# Nanobody mutations against elongation factor P

The target is elongation factor P from Erythrobacteraceae.

Target sequence: MAMLYIAGMTVRAFASILALCASFLPSASPVAAHDIGVVPQGRYQCALPGDAEGRAYVAMPDLSFRISSASRYSHVSGKGIYLFEGDTLVFTRGPLKDMRLRRIPGGLFQQVKSDGTLGRVRCNRIAR

Starting nanobody, numbered sequentially along the chain: QVQLQESGGGLVQPGGSLRLSCAASGDINSFYEMGWYRQAPGHQRELVAVKLSERNTYYTESVKGRFTISRDNARKMVYLQMNSLKPEDTAVYYCNAHKYPKDPTTGRVSNYWGQGTQVTVSS

Backbone model:
Amino acid sequence: MAMLYIAGMTVRAFASILALCASFLPSASPVAAHDIGVVPQGRYQCALPGDAEGRAYVAMPDLSFRISSASRYSHVSGKGIYLFEGDTLVFTRGPLKDMRLRRIPGGLFQQVKSDGTLGRVRCNRIAR
Amino acid sequence: QVQLQESGGGLVQPGGSLRLSCAASGDINSFYEMGWYRQAPGHQRELVAVKLSERNTYYTESVKGRFTISRDNARKMVYLQMNSLKPEDTAVYYCNAHKYPKDPTTGRVSNYWGQGTQVTVSS
Repeated sequence: MAMLYIAGMTVRAFASILALCASFLPSASPVAAHDIGVVPQGRYQCALPGDAEGRAYVAMPDLSFRISSASRYSHVSGKGIYLFEGDTLVFTRGPLKDMRLRRIPGGLFQQVKSDGTLGRVRCNRIAR
Repeated sequence: QVQLQESGGGLVQPGGSLRLSCAASGDINSFYEMGWYRQAPGHQRELVAVKLSERNTYYTESVKGRFTISRDNARKMVYLQMNSLKPEDTAVYYCNAHKYPKDPTTGRVSNYWGQGTQVTVSS
């Protein structure tokens, strides 16, 4: 009984993990996740956007980058590697190493701090 | 809550130097973006410098090469070293600390300002 239940729990846990993954993966839309599971290629401009507190729009060219493939990016200071998982873009190598961006509505990316809070910097694709 | 207190302002001749300090207290940590703004009479407040992360710093064009922002997270201090001061740098300088929440739809932006310190560059 205990051995069969443990085996059944292992199978159910594995099936639950698969079902959970399938549940979350369908919410990410299988077509969108499989066919466009990378950041659209092109140039991205990063900036501090203006807001109601009187802060002016401020371009941040030192944070700007080009997505050149499913895993590679370039920057004025060199080239590097990124990972895009779910809605989070993480630069894992190169000049922007450790910068994190979250995809938000409107085709924008917003900086994410390591505690999960957002930063003020937003990046948007300005050219192919 | 967070409190910010600036110090180090004053009167200085053109070409001179000042170092502004901002002491932070309260519920603040290294994930706040901290910086300096300034406002001259009759003008809108403008960003001078901000530490976006340990490695990412922004300076407005008019101060690049003359001003240096630095941050000491252990002491909860932010500094602005101002060299080669010009009359155009005359303003009240404000310390700012800003943080978005994890979930912007349910959380609140944390945005704190100091009371300001006057910098006057005049012969």

Every structure and effect described here comes from computational prediction rather than measurement.

## 1. H98N

With H98N, predicted affinity is lower than for the starting design, which remains the reference. In the nanobody's CDR3, H98 packs against target R120, whereas the mutant cannot be placed reliably. Asparagine may be too small to replace the ring's contact with arginine.

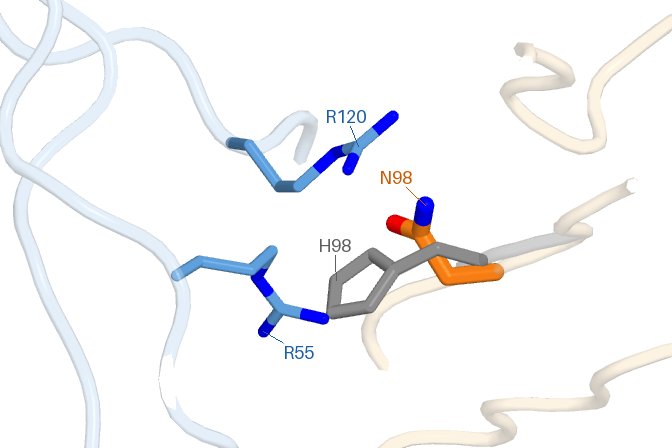
H98N overlaid on the reference pose near target R55 and R120, with the old side chain gray, the new one orange and target residues blue. Throughout, dashed lines are the polar contacts of just the one model drawn; the text counts only contacts that most of the models share.

## 2. F31L

F31L weakens the modelled interaction and is dropped. The CDR1 phenylalanine rests on target loop residues S114 and D115; with leucine, the pose is uncertain. Leucine is also hydrophobic, so the missing feature may be the flat ring.

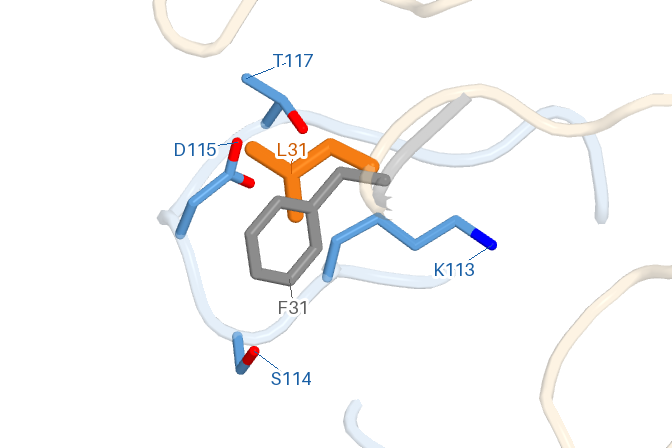
F31L overlaid on the reference pose beside target K113, S114, D115 and T117.

## 3. F31N

Predicted binding is weaker with F31N, leaving the reference unchanged. Asparagine could in principle hydrogen-bond to target S114 or D115, but no dependable arrangement emerges. Polarity apparently does not compensate for the ring's packing.

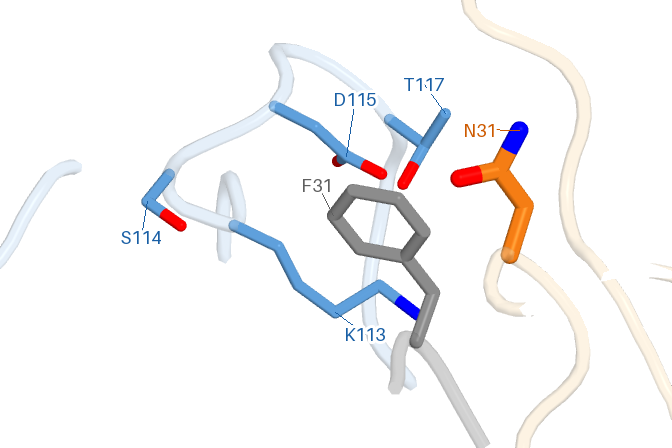
F31N with target K113, S114, D115 and T117.

## 4. Y58A

Y58A gives much higher predicted affinity and becomes the reference. In CDR2, tyrosine covers target V58 and M60, while alanine reaches only M60 and nanobody framework residue L47 takes up V58. Nanobody E33, L52 and K99 lose packing on target G119, V121 and T117, respectively. The smaller side chain may let the nanobody settle differently, but these contacts do not explain so large a gain.

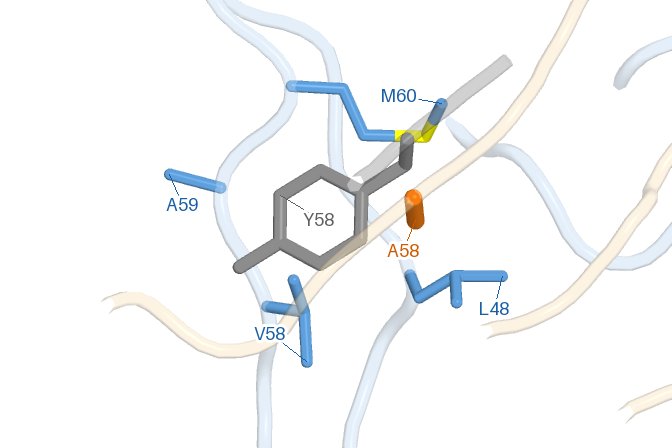
Y58A with target L48, V58, A59 and M60.

## 5. S53L/Y100N/P101L

The modelled interaction gets much weaker with S53L/Y100N/P101L, which is discarded. In the reference, CDR3 residue Y100 lies across target L118, G119 and R120, while nanobody S53 and P101 only graze target Q111 and T117. The mutant has no trustworthy pose. Lost packing at position 100 or a more flexible loop without proline could contribute, but the effects cannot be separated.

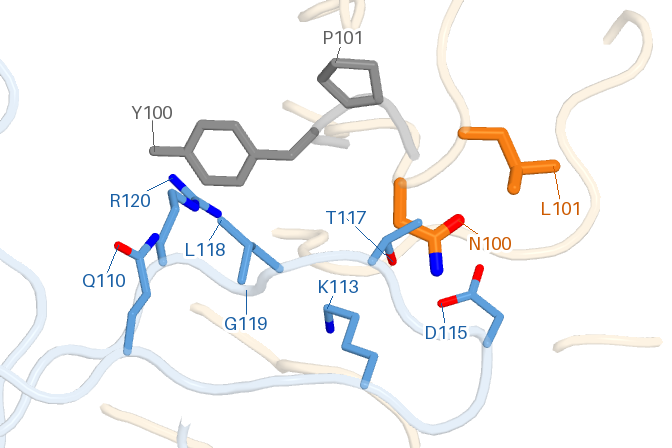
Y100N and P101L overlaid on the reference pose near target T117, L118, G119 and R120.

## 6. F31N

On the Y58A background, F31N makes predicted binding much weaker and is not kept. Nanobody F31 here contacts target K113 as well as S114 and D115. Asparagine again leaves the placement uncertain, consistent with a need for the ring in both backgrounds.

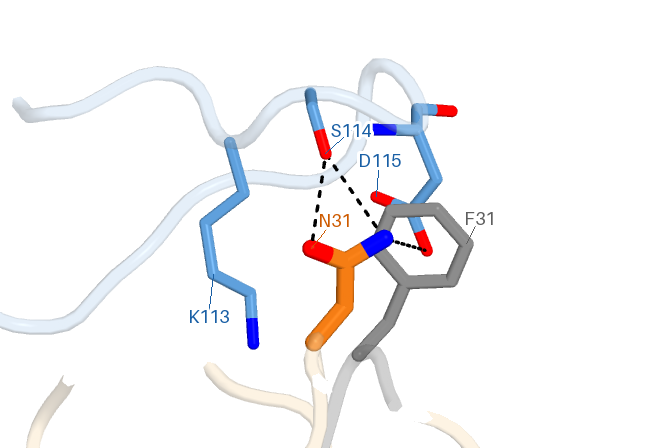
F31N with target K113, S114 and D115.

## 7. F31L/R55I/N96G

For F31L/R55I/N96G, predicted affinity is far lower, so the reference stands. The mutations remove the F31 ring, a CDR2 arginine that hydrogen-bonds to the backbone of target P95 and K97, and a CDR3 asparagine lying lightly against target R55 and R120. No reliable complex is predicted. Isoleucine cannot supply arginine's hydrogen bonds, but F31L is already unfavorable alone in the starting design, so the other mutations' shares are unknown.

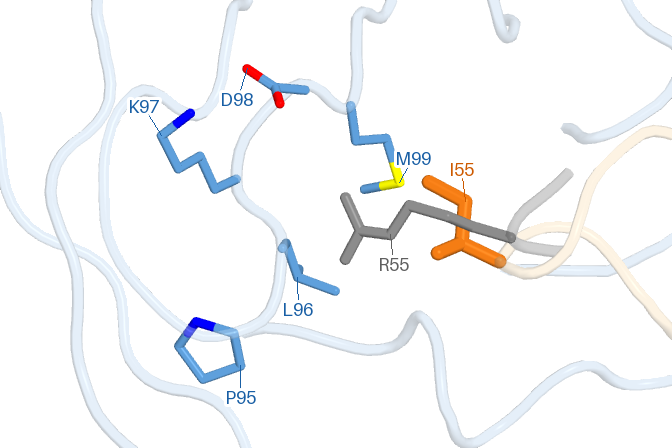
R55I overlaid on the reference pose beside target P95, L96, K97 and D98.

## 8. N56F

N56F lowers predicted affinity and is set aside. In CDR2, asparagine packs on target L63 and hydrogen-bonds to target Q111. Phenylalanine keeps L63 and adds target M99 but forfeits that bond, and nanobody R55 loses its bond to the target P95 backbone. In this background, the added hydrophobic contact seems not to repay the polar losses.

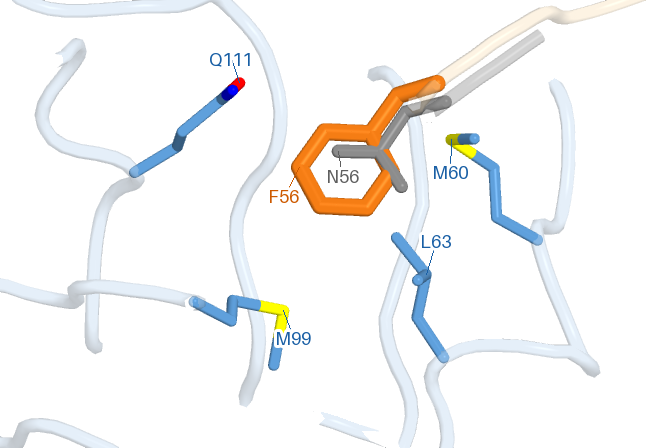
N56F with target M60, L63, M99 and Q111.

## 9. A58G/H98R/K102D

Predicted binding is much weaker for A58G/H98R/K102D, and none of these mutations is retained. In the reference, nanobody A58 touches target M60, H98 touches target R120, and K102 touches target D115 and T117. The mutant's pose is unresolved. Arginine near target R120 and aspartate near target D115 could both be repelled, while glycine gives up a methyl contact; no single cause is isolated.

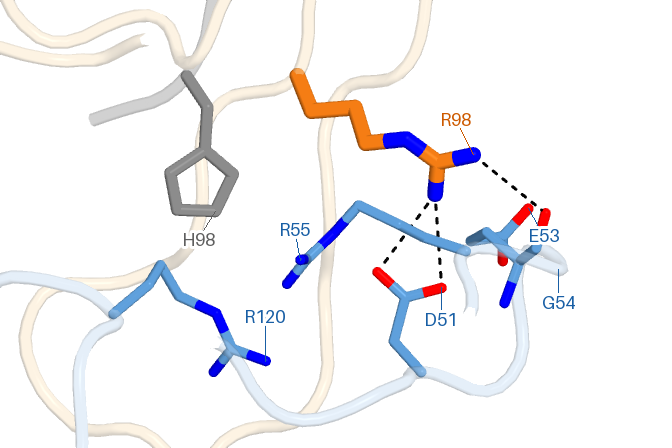
H98R with target D51, E53, R55 and R120.

## 10. F31R

With F31R, the modelled interaction gets far weaker, and the reference is unchanged. Arginine might pair with target D115, but target K113 is also adjacent, and the model finds no convincing placement. A long, charged chain seems a poor substitute for the ring.

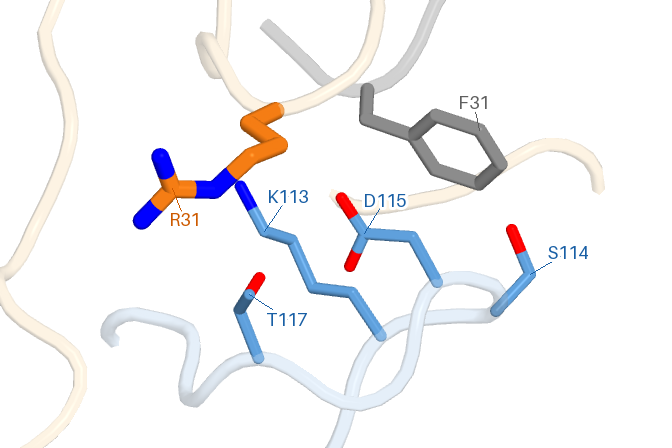
F31R with target K113, S114, D115 and T117.

## 11. L52R

L52R sharply lowers predicted affinity and is dropped. This CDR2 leucine packs against target L48 and M60, and its backbone hydrogen-bonds to target K113. The arginine mutant cannot be positioned with confidence, plausibly because it puts a positive charge on a hydrophobic patch near target K113 and R120.

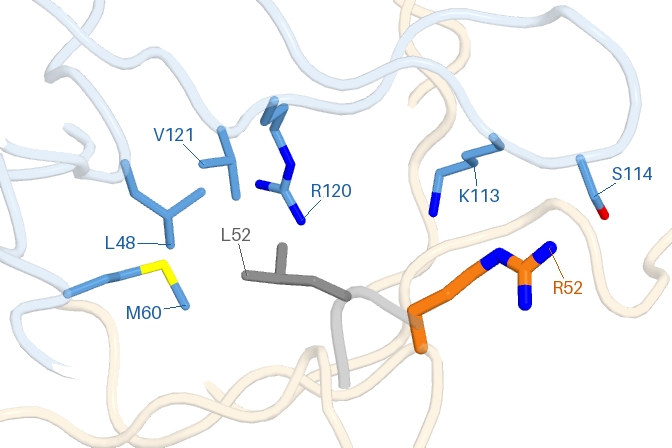
L52R overlaid on the reference pose near target L48, M60, K113 and R120.

## 12. F31M

F31M makes predicted binding much weaker, so phenylalanine stays. The ring's contacts with target K113, S114 and D115 give way to an uncertain pose. Methionine is sizeable and hydrophobic but flexible, which again suggests that a rigid, flat surface matters.

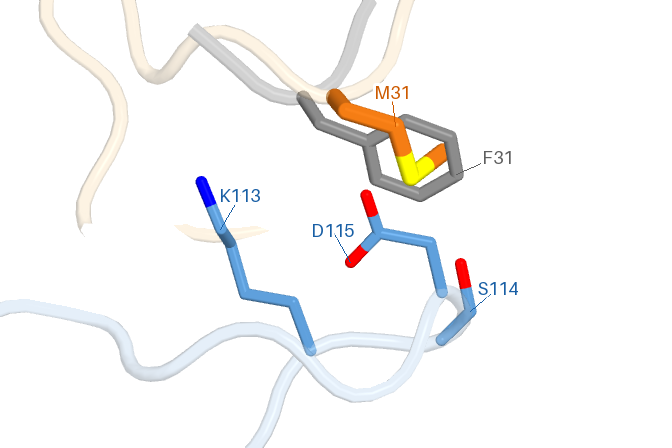
F31M with target K113, S114 and D115.

## 13. K99Y

Predicted affinity falls steeply with K99Y, which is not carried forward. The CDR3 lysine only brushes target D115 and T117, whereas tyrosine hydrogen-bonds to D115. Elsewhere, nanobody E33 loses its salt bridge and L52 its backbone bond, both with target K113, and framework Y37 stops packing on target R55. Accommodating the bulky ring may shift the wider interface.

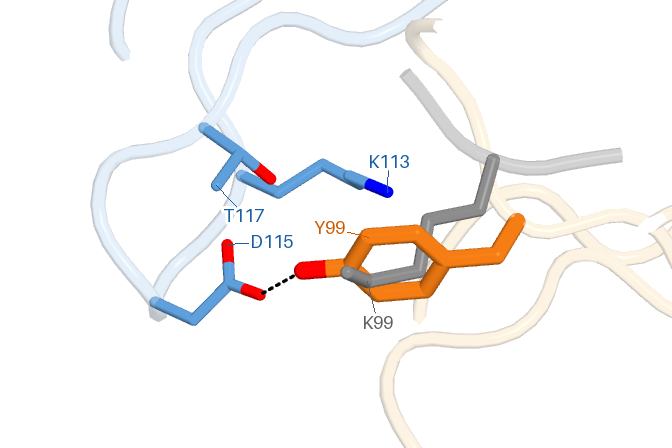
K99Y with target K113, D115 and T117.

## 14. Y100I

The modelled interaction gets stronger with Y100I, the new reference. Isoleucine keeps tyrosine's packing on target L118 and R120, gives up G119 and adds a backbone-to-backbone hydrogen bond with L118. Nanobody K99, K102 and P104 gain packing on target T117, G116 and L118, respectively, although nanobody L47 loses target V58 and N111 loses its bond to target E53. The β-branched side chain may favor an extended backbone that seats CDR3 against this target strand.

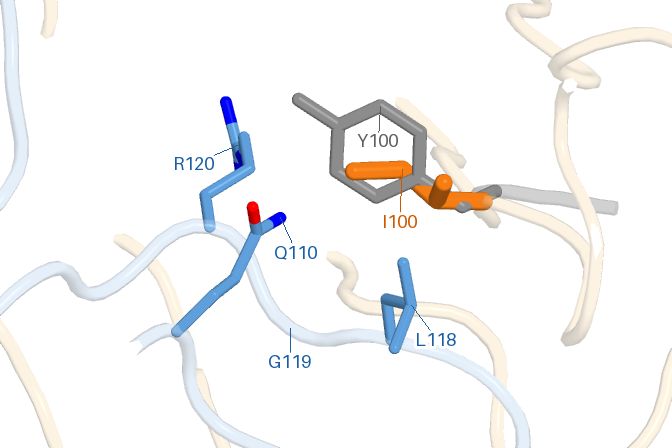
Y100I with target Q110, L118, G119 and R120.

## 15. N56F/A58Y/K99Q

N56F/A58Y/K99Q has higher predicted affinity, and all three mutations are kept. Nanobody F56 extends asparagine's contact with target L63 to L96 and M99. The restored Y58 covers target V58 and M60, which alanine now only skims, and Q99 retains lysine's contact with target T117.

Nanobody L52 gains a backbone bond to target Q111 and packing on V121, and nanobody R55 packs on target K97. Nanobody E33 loses its contacts with target K113 and its bond to the R120 backbone. Broader hydrophobic coverage by CDR2 may explain the gain, but no mutation earns individual credit. Earlier comparisons favor asparagine at 56 and alanine at 58, so these preferences appear to depend on context.

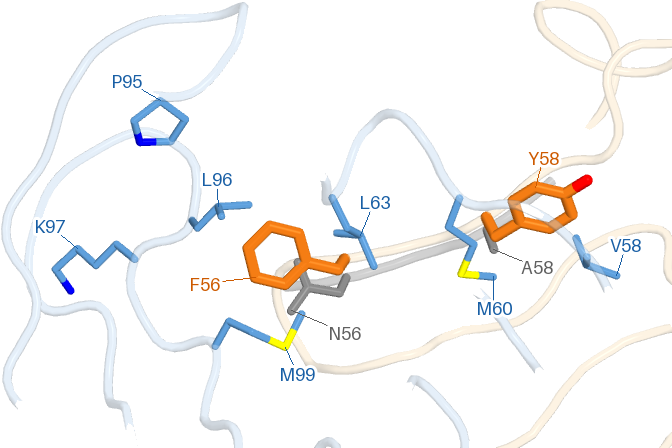
N56F and A58Y, with the previous nanobody overlaid on the new pose, near target V58, M60, L63, L96 and M99.

## Final design and target preferences

The best design carries N56F/K99Q/Y100I relative to the start, with much stronger predicted binding and a confidently modelled interface.

Final sequence: QVQLQESGGGLVQPGGSLRLSCAASGDINSFYEMGWYRQAPGHQRELVAVKLSERFTYYTESVKGRFTISRDNARKMVYLQMNSLKPEDTAVYYCNAHQIPKDPTTGRVSNYWGQGTQVTVSS

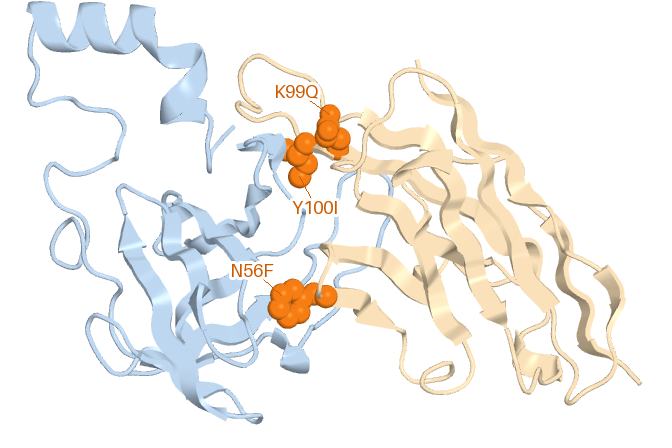
The final complex, with the target pale blue, the nanobody pale orange and side chains differing from the start as orange spheres.

The predictions favor phenylalanine at nanobody position 31, against the target loop around D115, and leucine at 52, on target M60 and V121. In CDR3, they favor histidine at 98, beside target R55 and R120, and isoleucine at 100, along target L118. Aromatic residues at 56 and 58 cover the target's hydrophobic V58, M60, L63, L96 and M99, but their joint benefit is seen only alongside Q99 and I100.

Polar contacts complete the modelled interface, though none is tested in isolation. Nanobody E33 and Y37 engage target R120, nanobody R55 forms a salt bridge with target D98, and nanobody N96 and N111 hydrogen-bond to target R55 and E53, respectively.

The predictions argue against leucine, methionine, asparagine or arginine at nanobody position 31, arginine at 52, asparagine at 98 and tyrosine at 99. They also caution against valuing a new local contact without checking what is lost elsewhere.